# Shaping a nanobody against a PemK/MazF family toxin

The target is a bacterial PemK/MazF family toxin from a type II toxin-antitoxin system.

Target sequence: MTSRSPSPPAPAPSCLPTSRRKPGPAPWVSTKARPGEVWFADLGLAAKNRPVLVLAVPNENDARSLVVVAPLTSQIRNLRGEVALGPLPWLPKLSAVNVQGLASFDPSYLARKMGQLDSRRLAAVKDALRDLLDL

Starting nanobody, numbered sequentially rather than by an antibody scheme: QVQLQESGGGLVQAGGSLRLSCAASAANFRYYDFGWYRQAPGKERAAAAAALVDGISGAADSVKGRFTISRDNAKNTVYLQMNSLKPEDTAVYYCAAFDVRTFSADYWGQGTQVTVSS

Backbone model:
């Protein structure tokens, strides 16, 4: 277990810029994120780009079309709300999901799919969210 | 709880091969995802390869096509076959195990040095 420098929390969730949505690929190509997937997010601001776990996606007819995510951190501090992921073939750094960094933004900020969590890891993250949110 | 012991490191010339072994304690081997990580001087520890309980495995992009991870459940051992070695592969290589039942513990070996001379 490594000692880490203190890190700031994830970027503020409510102040993302307006969407710069581009037309996606042809409709027959699946480009939509699904819950449980980890994507590299490109926020386009001074905010640090980083991998995020997708927790929720909008329904097709929702008026508010935002994804709900939790960021990954390679600065693992073993804090409440950190869920260690262990080794995954598609994850280059030992990482944890930081559920305290829960945020939402336009799906167009999801740049590249990195991989998908198995049901066991995703359940652990959901348990940590439940604890955080007192549900 | 698992104990991990790496072996197979050493000095090798560029272009050569090494096979690292990670012997794990016998109990509960099948409940662990395994990874090989490496750390060069002055650099962060980085993933080299992973082998999961469900049979999924793979190597990091930086070593894909050269490194292959395998696991032998009968021998409670994880291997890293490293081919076409380059000087930039010089690092301490660590075996890590992650208990897929708890997600609260990871276990590490002491590491084995790999040195690739030009």

Every structure and every effect on binding described here is computed, not measured.

## Across the three binding loops

What happens with D to N at position 33, S to T at 57, F to W at 103 and A to P at 105? The predicted effect is negative, so the starting design stays. The binder docks differently: N33 has no salt bridge to target R121 and hydrogen-bonds to the backbone of target P89 and L91. Residue 103 leaves the target's R120, R121 and A124 for F40, P92 and M114. Losing both holds on the arginine-bearing helix may explain the result, though no change is isolated.

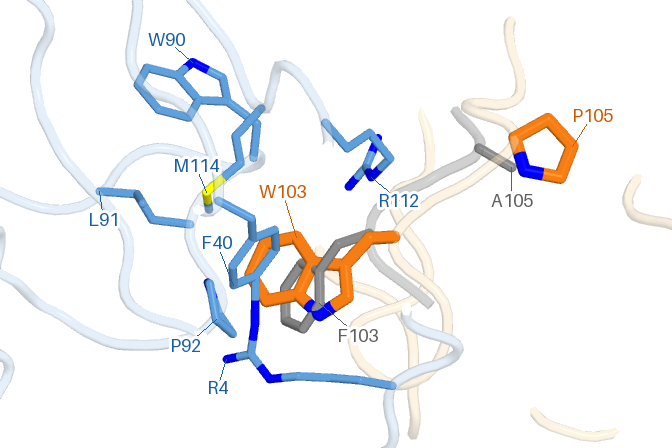
F to W at 103 and A to P at 105, with the old binder laid onto the new pose: old side chains gray, new ones orange, and target residues, including F40, P92 and M114, blue. Here and below, any dashes link polar atoms that lie close in one sampled model; the text follows the consensus of the predictions, so the two can differ.

How do L to V at position 52 and G to F at 58 fare? They are predicted to weaken binding greatly. Beforehand, these CDR2 residues both face target P89, L52 resting against it and G58 only grazing it. The candidate cannot be placed reliably, so no new contacts explain the loss.

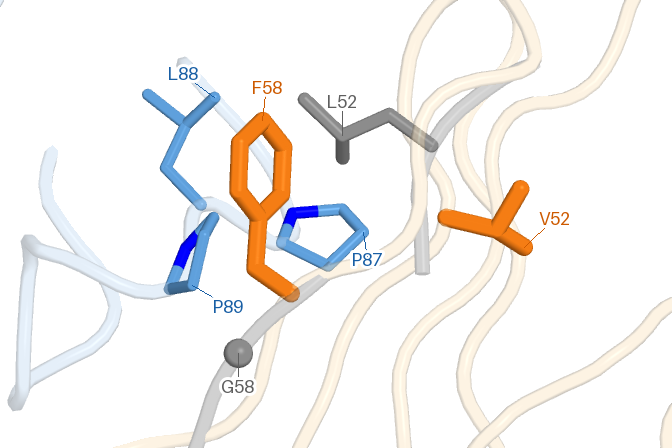
G to F at 58 and L to V at 52, with target P87, L88 and P89.

Does G to A at position 35 matter? Predicted binding is essentially unchanged, and the change is not kept. The added methyl group in CDR1 turns a faint touch on target P87 into packing, with no evident benefit.

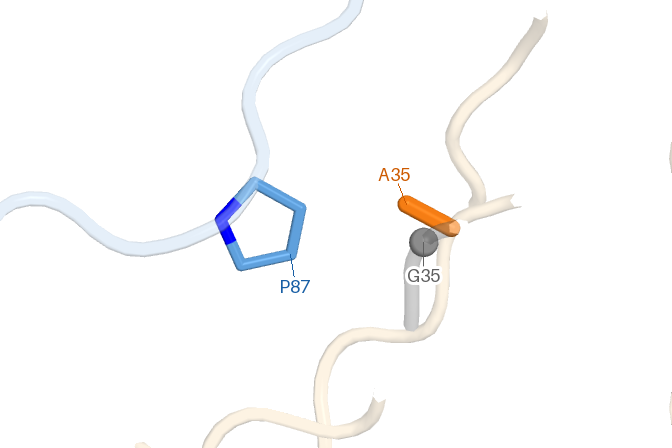
G to A at 35, beside target P87.

What about I to R at position 56? The predicted effect is neutral, so the binder keeps I56. Isoleucine skims target P89, whereas arginine forms a salt bridge with target D118 but also approaches the positive target R121. Attraction and repulsion may cancel.

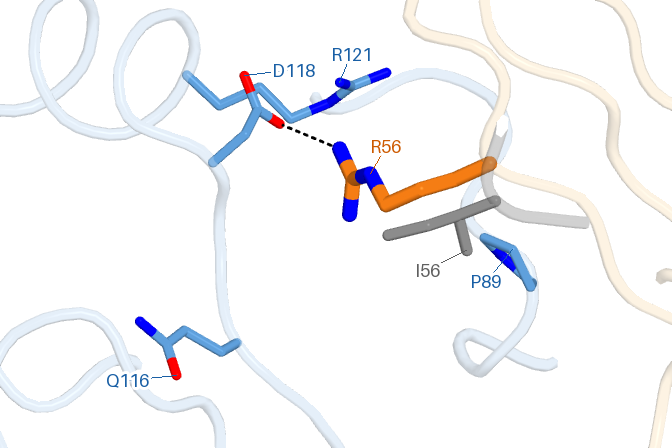
I to R at 56, with target P89, Q116, D118 and R121.

What comes of D to L at position 33, F to V at 98, V to Y at 100 and F to M at 103? The predicted effect is strongly negative, and no dependable docking emerges. The changes remove the charge that pairs with target R121 and the rings that cover target A84 through P87 and the helix. Any of these losses could contribute, as could the added bulk beside target R120.

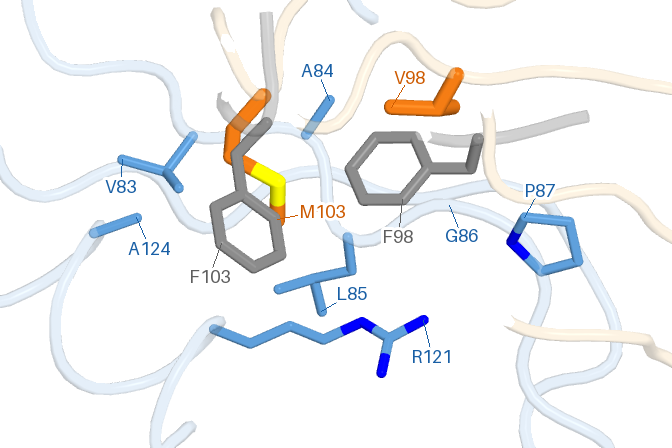
F to M at 103 and F to V at 98, with target V83 through P87, R121 and A124.

Does Y to S at position 31 make a difference? It is predicted to strengthen binding, and this candidate becomes the best design so far. Neither residue holds a lasting contact with the target, so the effect is probably indirect. Elsewhere, binder L52 gains target P87, binder F103 gains target A84, and binder F98 trades target A84 and L85 for L94. These rearrangements do not clearly explain the gain.

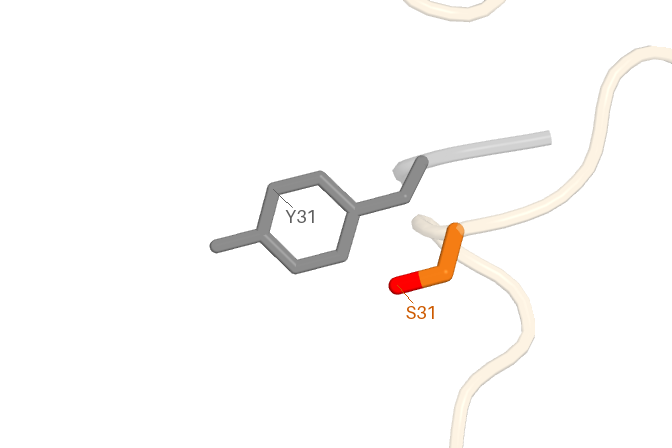
Y to S at 31, with no target residue close enough to draw.

## Around the target's A84 to P89 stretch

With S31 in the binder, what do F to M at position 34 and F to E at 98 do? They are predicted to weaken binding sharply. Residue 34 hardly reaches target P87 in either form. In CDR3, F98 lies against target G86, P87 and L94, while E98 contacts A84 and hydrogen-bonds to the G86 backbone, leaving P87 and L94. A charge on this largely nonpolar patch may be costly, and binder D33 also loses a salt bridge to target R120.

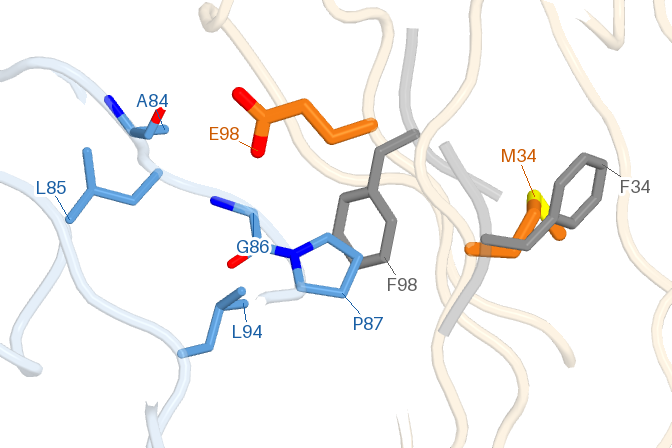
F to E at 98 and F to M at 34, with target A84 through P87 and L94.

How about F to Y at position 98 alone? The predicted effect is negative. Tyrosine hydrogen-bonds to the backbone of target A84 and covers A84 through P87, but lets go of L94. Binder V100 loses its backbone hydrogen bond to target R120, and binder L52 comes off target P87. The new bond, and some new packing nearby, apparently do not repay these losses.

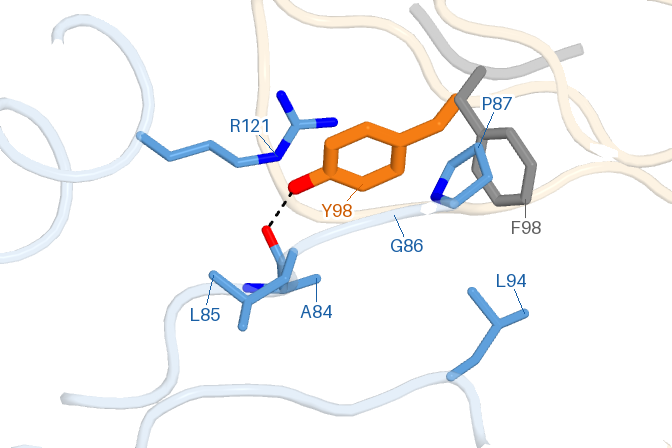
F to Y at 98, with target A84 through P87, L94 and R121.

What follows from D to G at position 33 and S to T at 104? The predicted effect is negative by a wide margin. Binder D33 sits against target P87 and pairs with both R120 and R121; glycine does none of this, and the binder shifts. Residue 104 stays at the fringe of the interface, so the lost salt bridges are the likelier cause, though the changes are not separated.

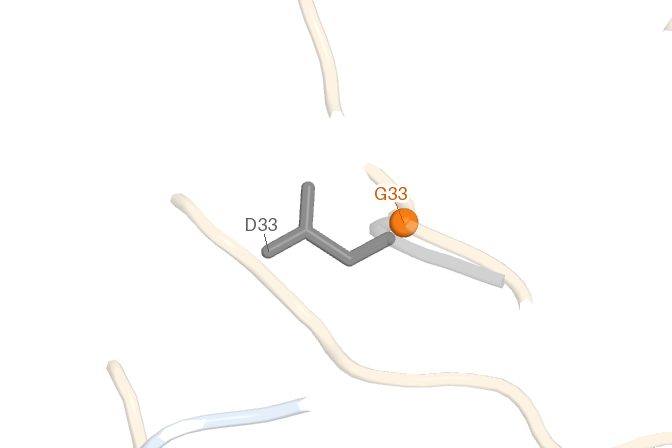
D to G at 33, with the old binder laid onto the new pose and no target residue close enough to draw.

What does G to F at position 58 do by itself? It is predicted to weaken binding greatly. The ring reaches target P87, L88 and P89, which glycine leaves almost untouched. But the binder moves, its A50 loses target L88 and P89, and its D33 loses target R120. In this setting, the new packing seems to displace existing contacts.

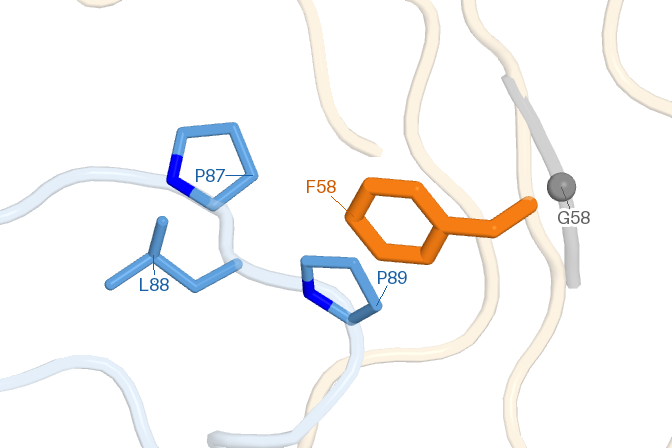
G to F at 58 beside target P87, L88 and P89, with the old binder laid onto the new pose.

## Near the target's D118 and R120

Does V to D at position 100 alter anything? Predicted binding stays about level, and valine is retained. Both residues make a backbone hydrogen bond to target R120, which needs no particular side chain. Aspartate gives up valine's packing on that arginine and forms no salt bridge with it.

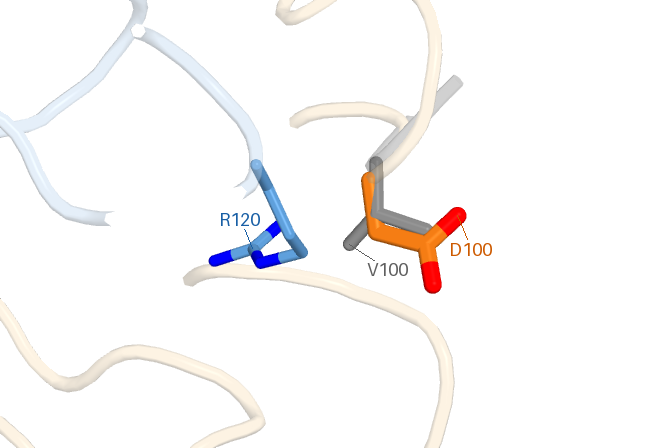
V to D at 100, beside target R120.

And D to N at position 54? There is no appreciable predicted effect, so the change is left behind. Binder D54 lies near the like-charged target D118, and asparagine replaces that repulsion with a hydrogen bond. The chemistry looks favorable, and the contacts do not explain why nothing is gained.

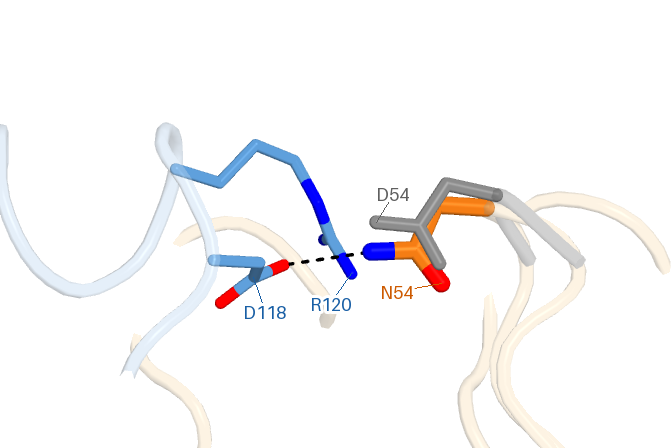
D to N at 54, with target D118 and R120.

What about combining D to I at position 33, L to A at 52, D to L at 54 and S to Q at 104? The predicted effect is strongly negative, and the binder's placement becomes uncertain. Isoleucine cannot form salt bridges with target R120 and R121, and alanine has less reach toward target P87 than leucine. Both are plausible causes, but neither can be singled out.

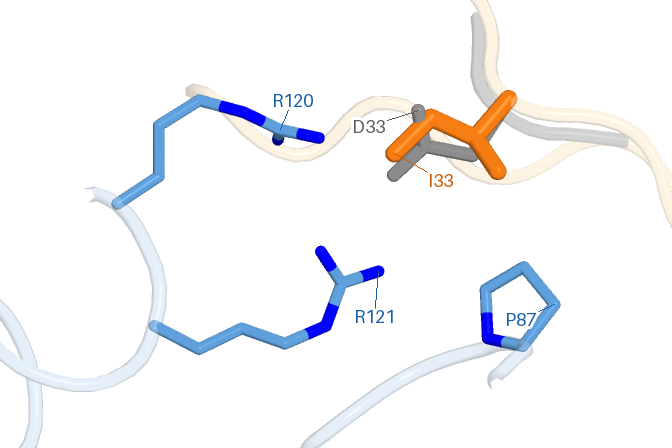
D to I at 33 with target P87, R120 and R121, the candidate laid onto the earlier design's pose.

## CDR2 and CDR3 along the target's strand and loop

How does G to W at position 58 fare? It is predicted to weaken binding severely. Where glycine only brushes target P89, tryptophan covers P87, L88 and P89. Meanwhile, binder A47, A50 and L52 lose their packing on target P92, L88 and P87, respectively. As with phenylalanine, a large ring added alone appears to make room at its neighbors' expense.

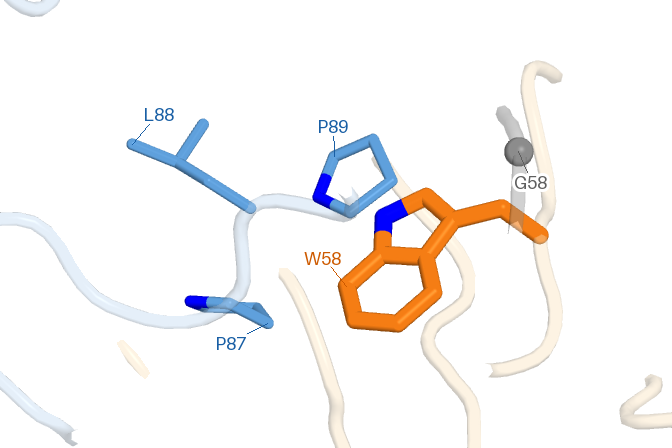
G to W at 58, with target P87, L88 and P89.

What happens when G to F at position 58 and F to Y at 98 join F to L at 103 and D to H at 106? The predicted effect is positive, and all four enter the best design so far. The binder shifts, with F58 on target P87 through P89, Y98 along target A84 through P87, and the smaller L103 keeping only target R120. Binder D106 has no stable contact, but H106 nestles against target I76, A84 and L94 and hydrogen-bonds to the G86 backbone.

The changes at 58 and 98 are each unfavorable alone, which suggests that H106, L103 or both make the difference. Their shares cannot be separated.

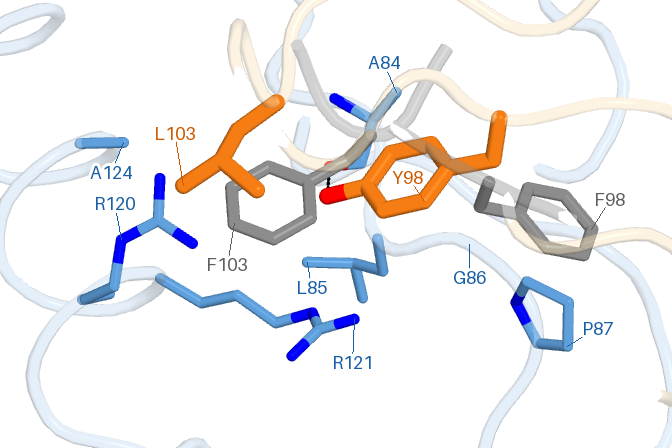
F to L at 103 and F to Y at 98, with target A84 through P87, R120, R121 and A124.

From there, what do Y to S at position 98 and R to S at 101 bring? They are predicted to strengthen binding, and both are carried forward. S98 gives up tyrosine's packing and hydrogen bond, only grazing target A84 and G86, while binder L103 gains a backbone-to-backbone hydrogen bond with target A84. The smaller residue may let CDR3 settle against that strand. S101 loses a faint contact with target R120, and removing a positive charge there could also help.

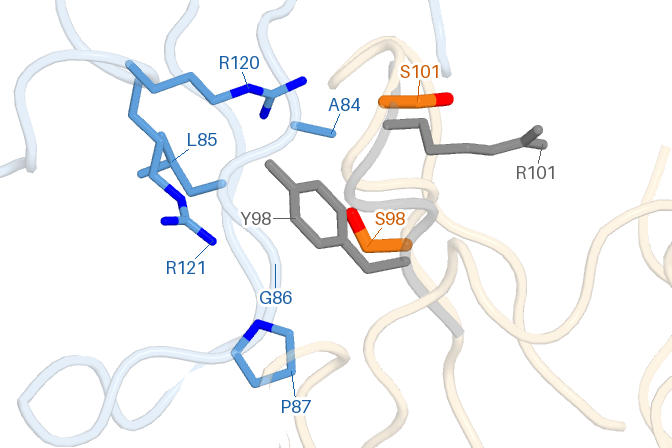
Y to S at 98 and R to S at 101, with target A84 through P87, R120 and R121.

What results from F to G at position 58, L to W at 103, A to P at 105 and H to A at 106? The predicted effect is strongly negative, and none is kept. G58 surrenders the packing on target P87 through P89. A106 scarcely reaches target L94 and loses histidine's other contacts, including hydrogen bonds with target N78 and G86. The binder shifts, although P105 still meets target N78 and W103 adds target A124. The losses at 58 and 106 therefore seem the likeliest explanation.

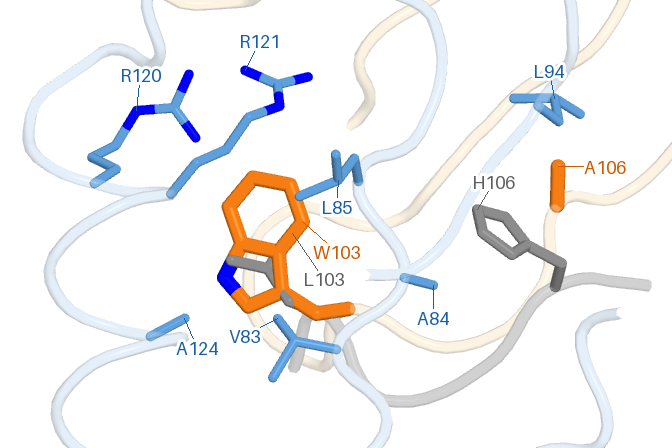
L to W at 103 and H to A at 106, with target V83 through L85, L94, R120, R121 and A124.

## The whole interface

The best design overall carries Y to S at position 31, G to F at 58, F to S at 98, R to S at 101, F to L at 103 and D to H at 106. Together they are predicted to strengthen binding greatly over the start, with a confidently modelled interface.

Its sequence: QVQLQESGGGLVQAGGSLRLSCAASAANFRSYDFGWYRQAPGKERAAAAAALVDGISFAADSVKGRFTISRDNAKNTVYLQMNSLKPEDTAVYYCAASDVSTLSAHYWGQGTQVTVSS

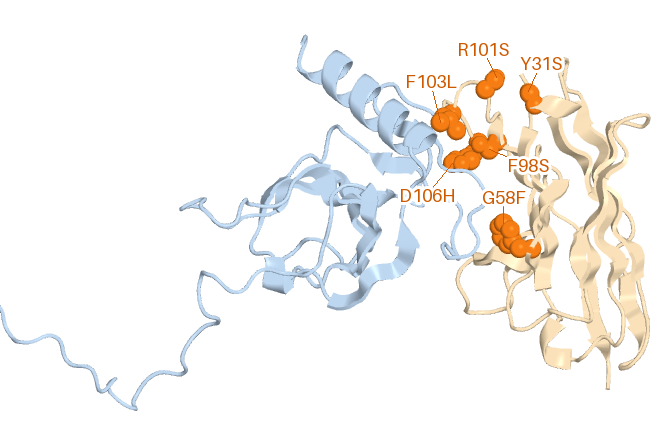
The final complex, with the target pale blue, the binder pale orange and side chains that differ from the start as orange spheres.

The predictions favor a binder that covers the target's nonpolar A84 to P89 stretch while holding the nearby helix. They favor aspartate at binder position 33, paired with target R121; every candidate that replaces it fares worse, though always with other changes present. In CDR3, they favor a small S98 and an uncharged S101, alongside L103 against the target's arginines and H106 against target I76, A84 and L94, with hydrogen bonds to the target's backbone. In that company, binder F58 fits over target P87 through P89. The framework contributes too, with the acidic E44 on target K93, the small A47 on target P92, and the aromatic Y37 and W108 on target L94.

The predictions disfavor a large ring at binder position 58 without the accompanying CDR3 changes, tyrosine alone at 98, and probably a negative charge there. Single new polar contacts with target D118 bring no predicted gain.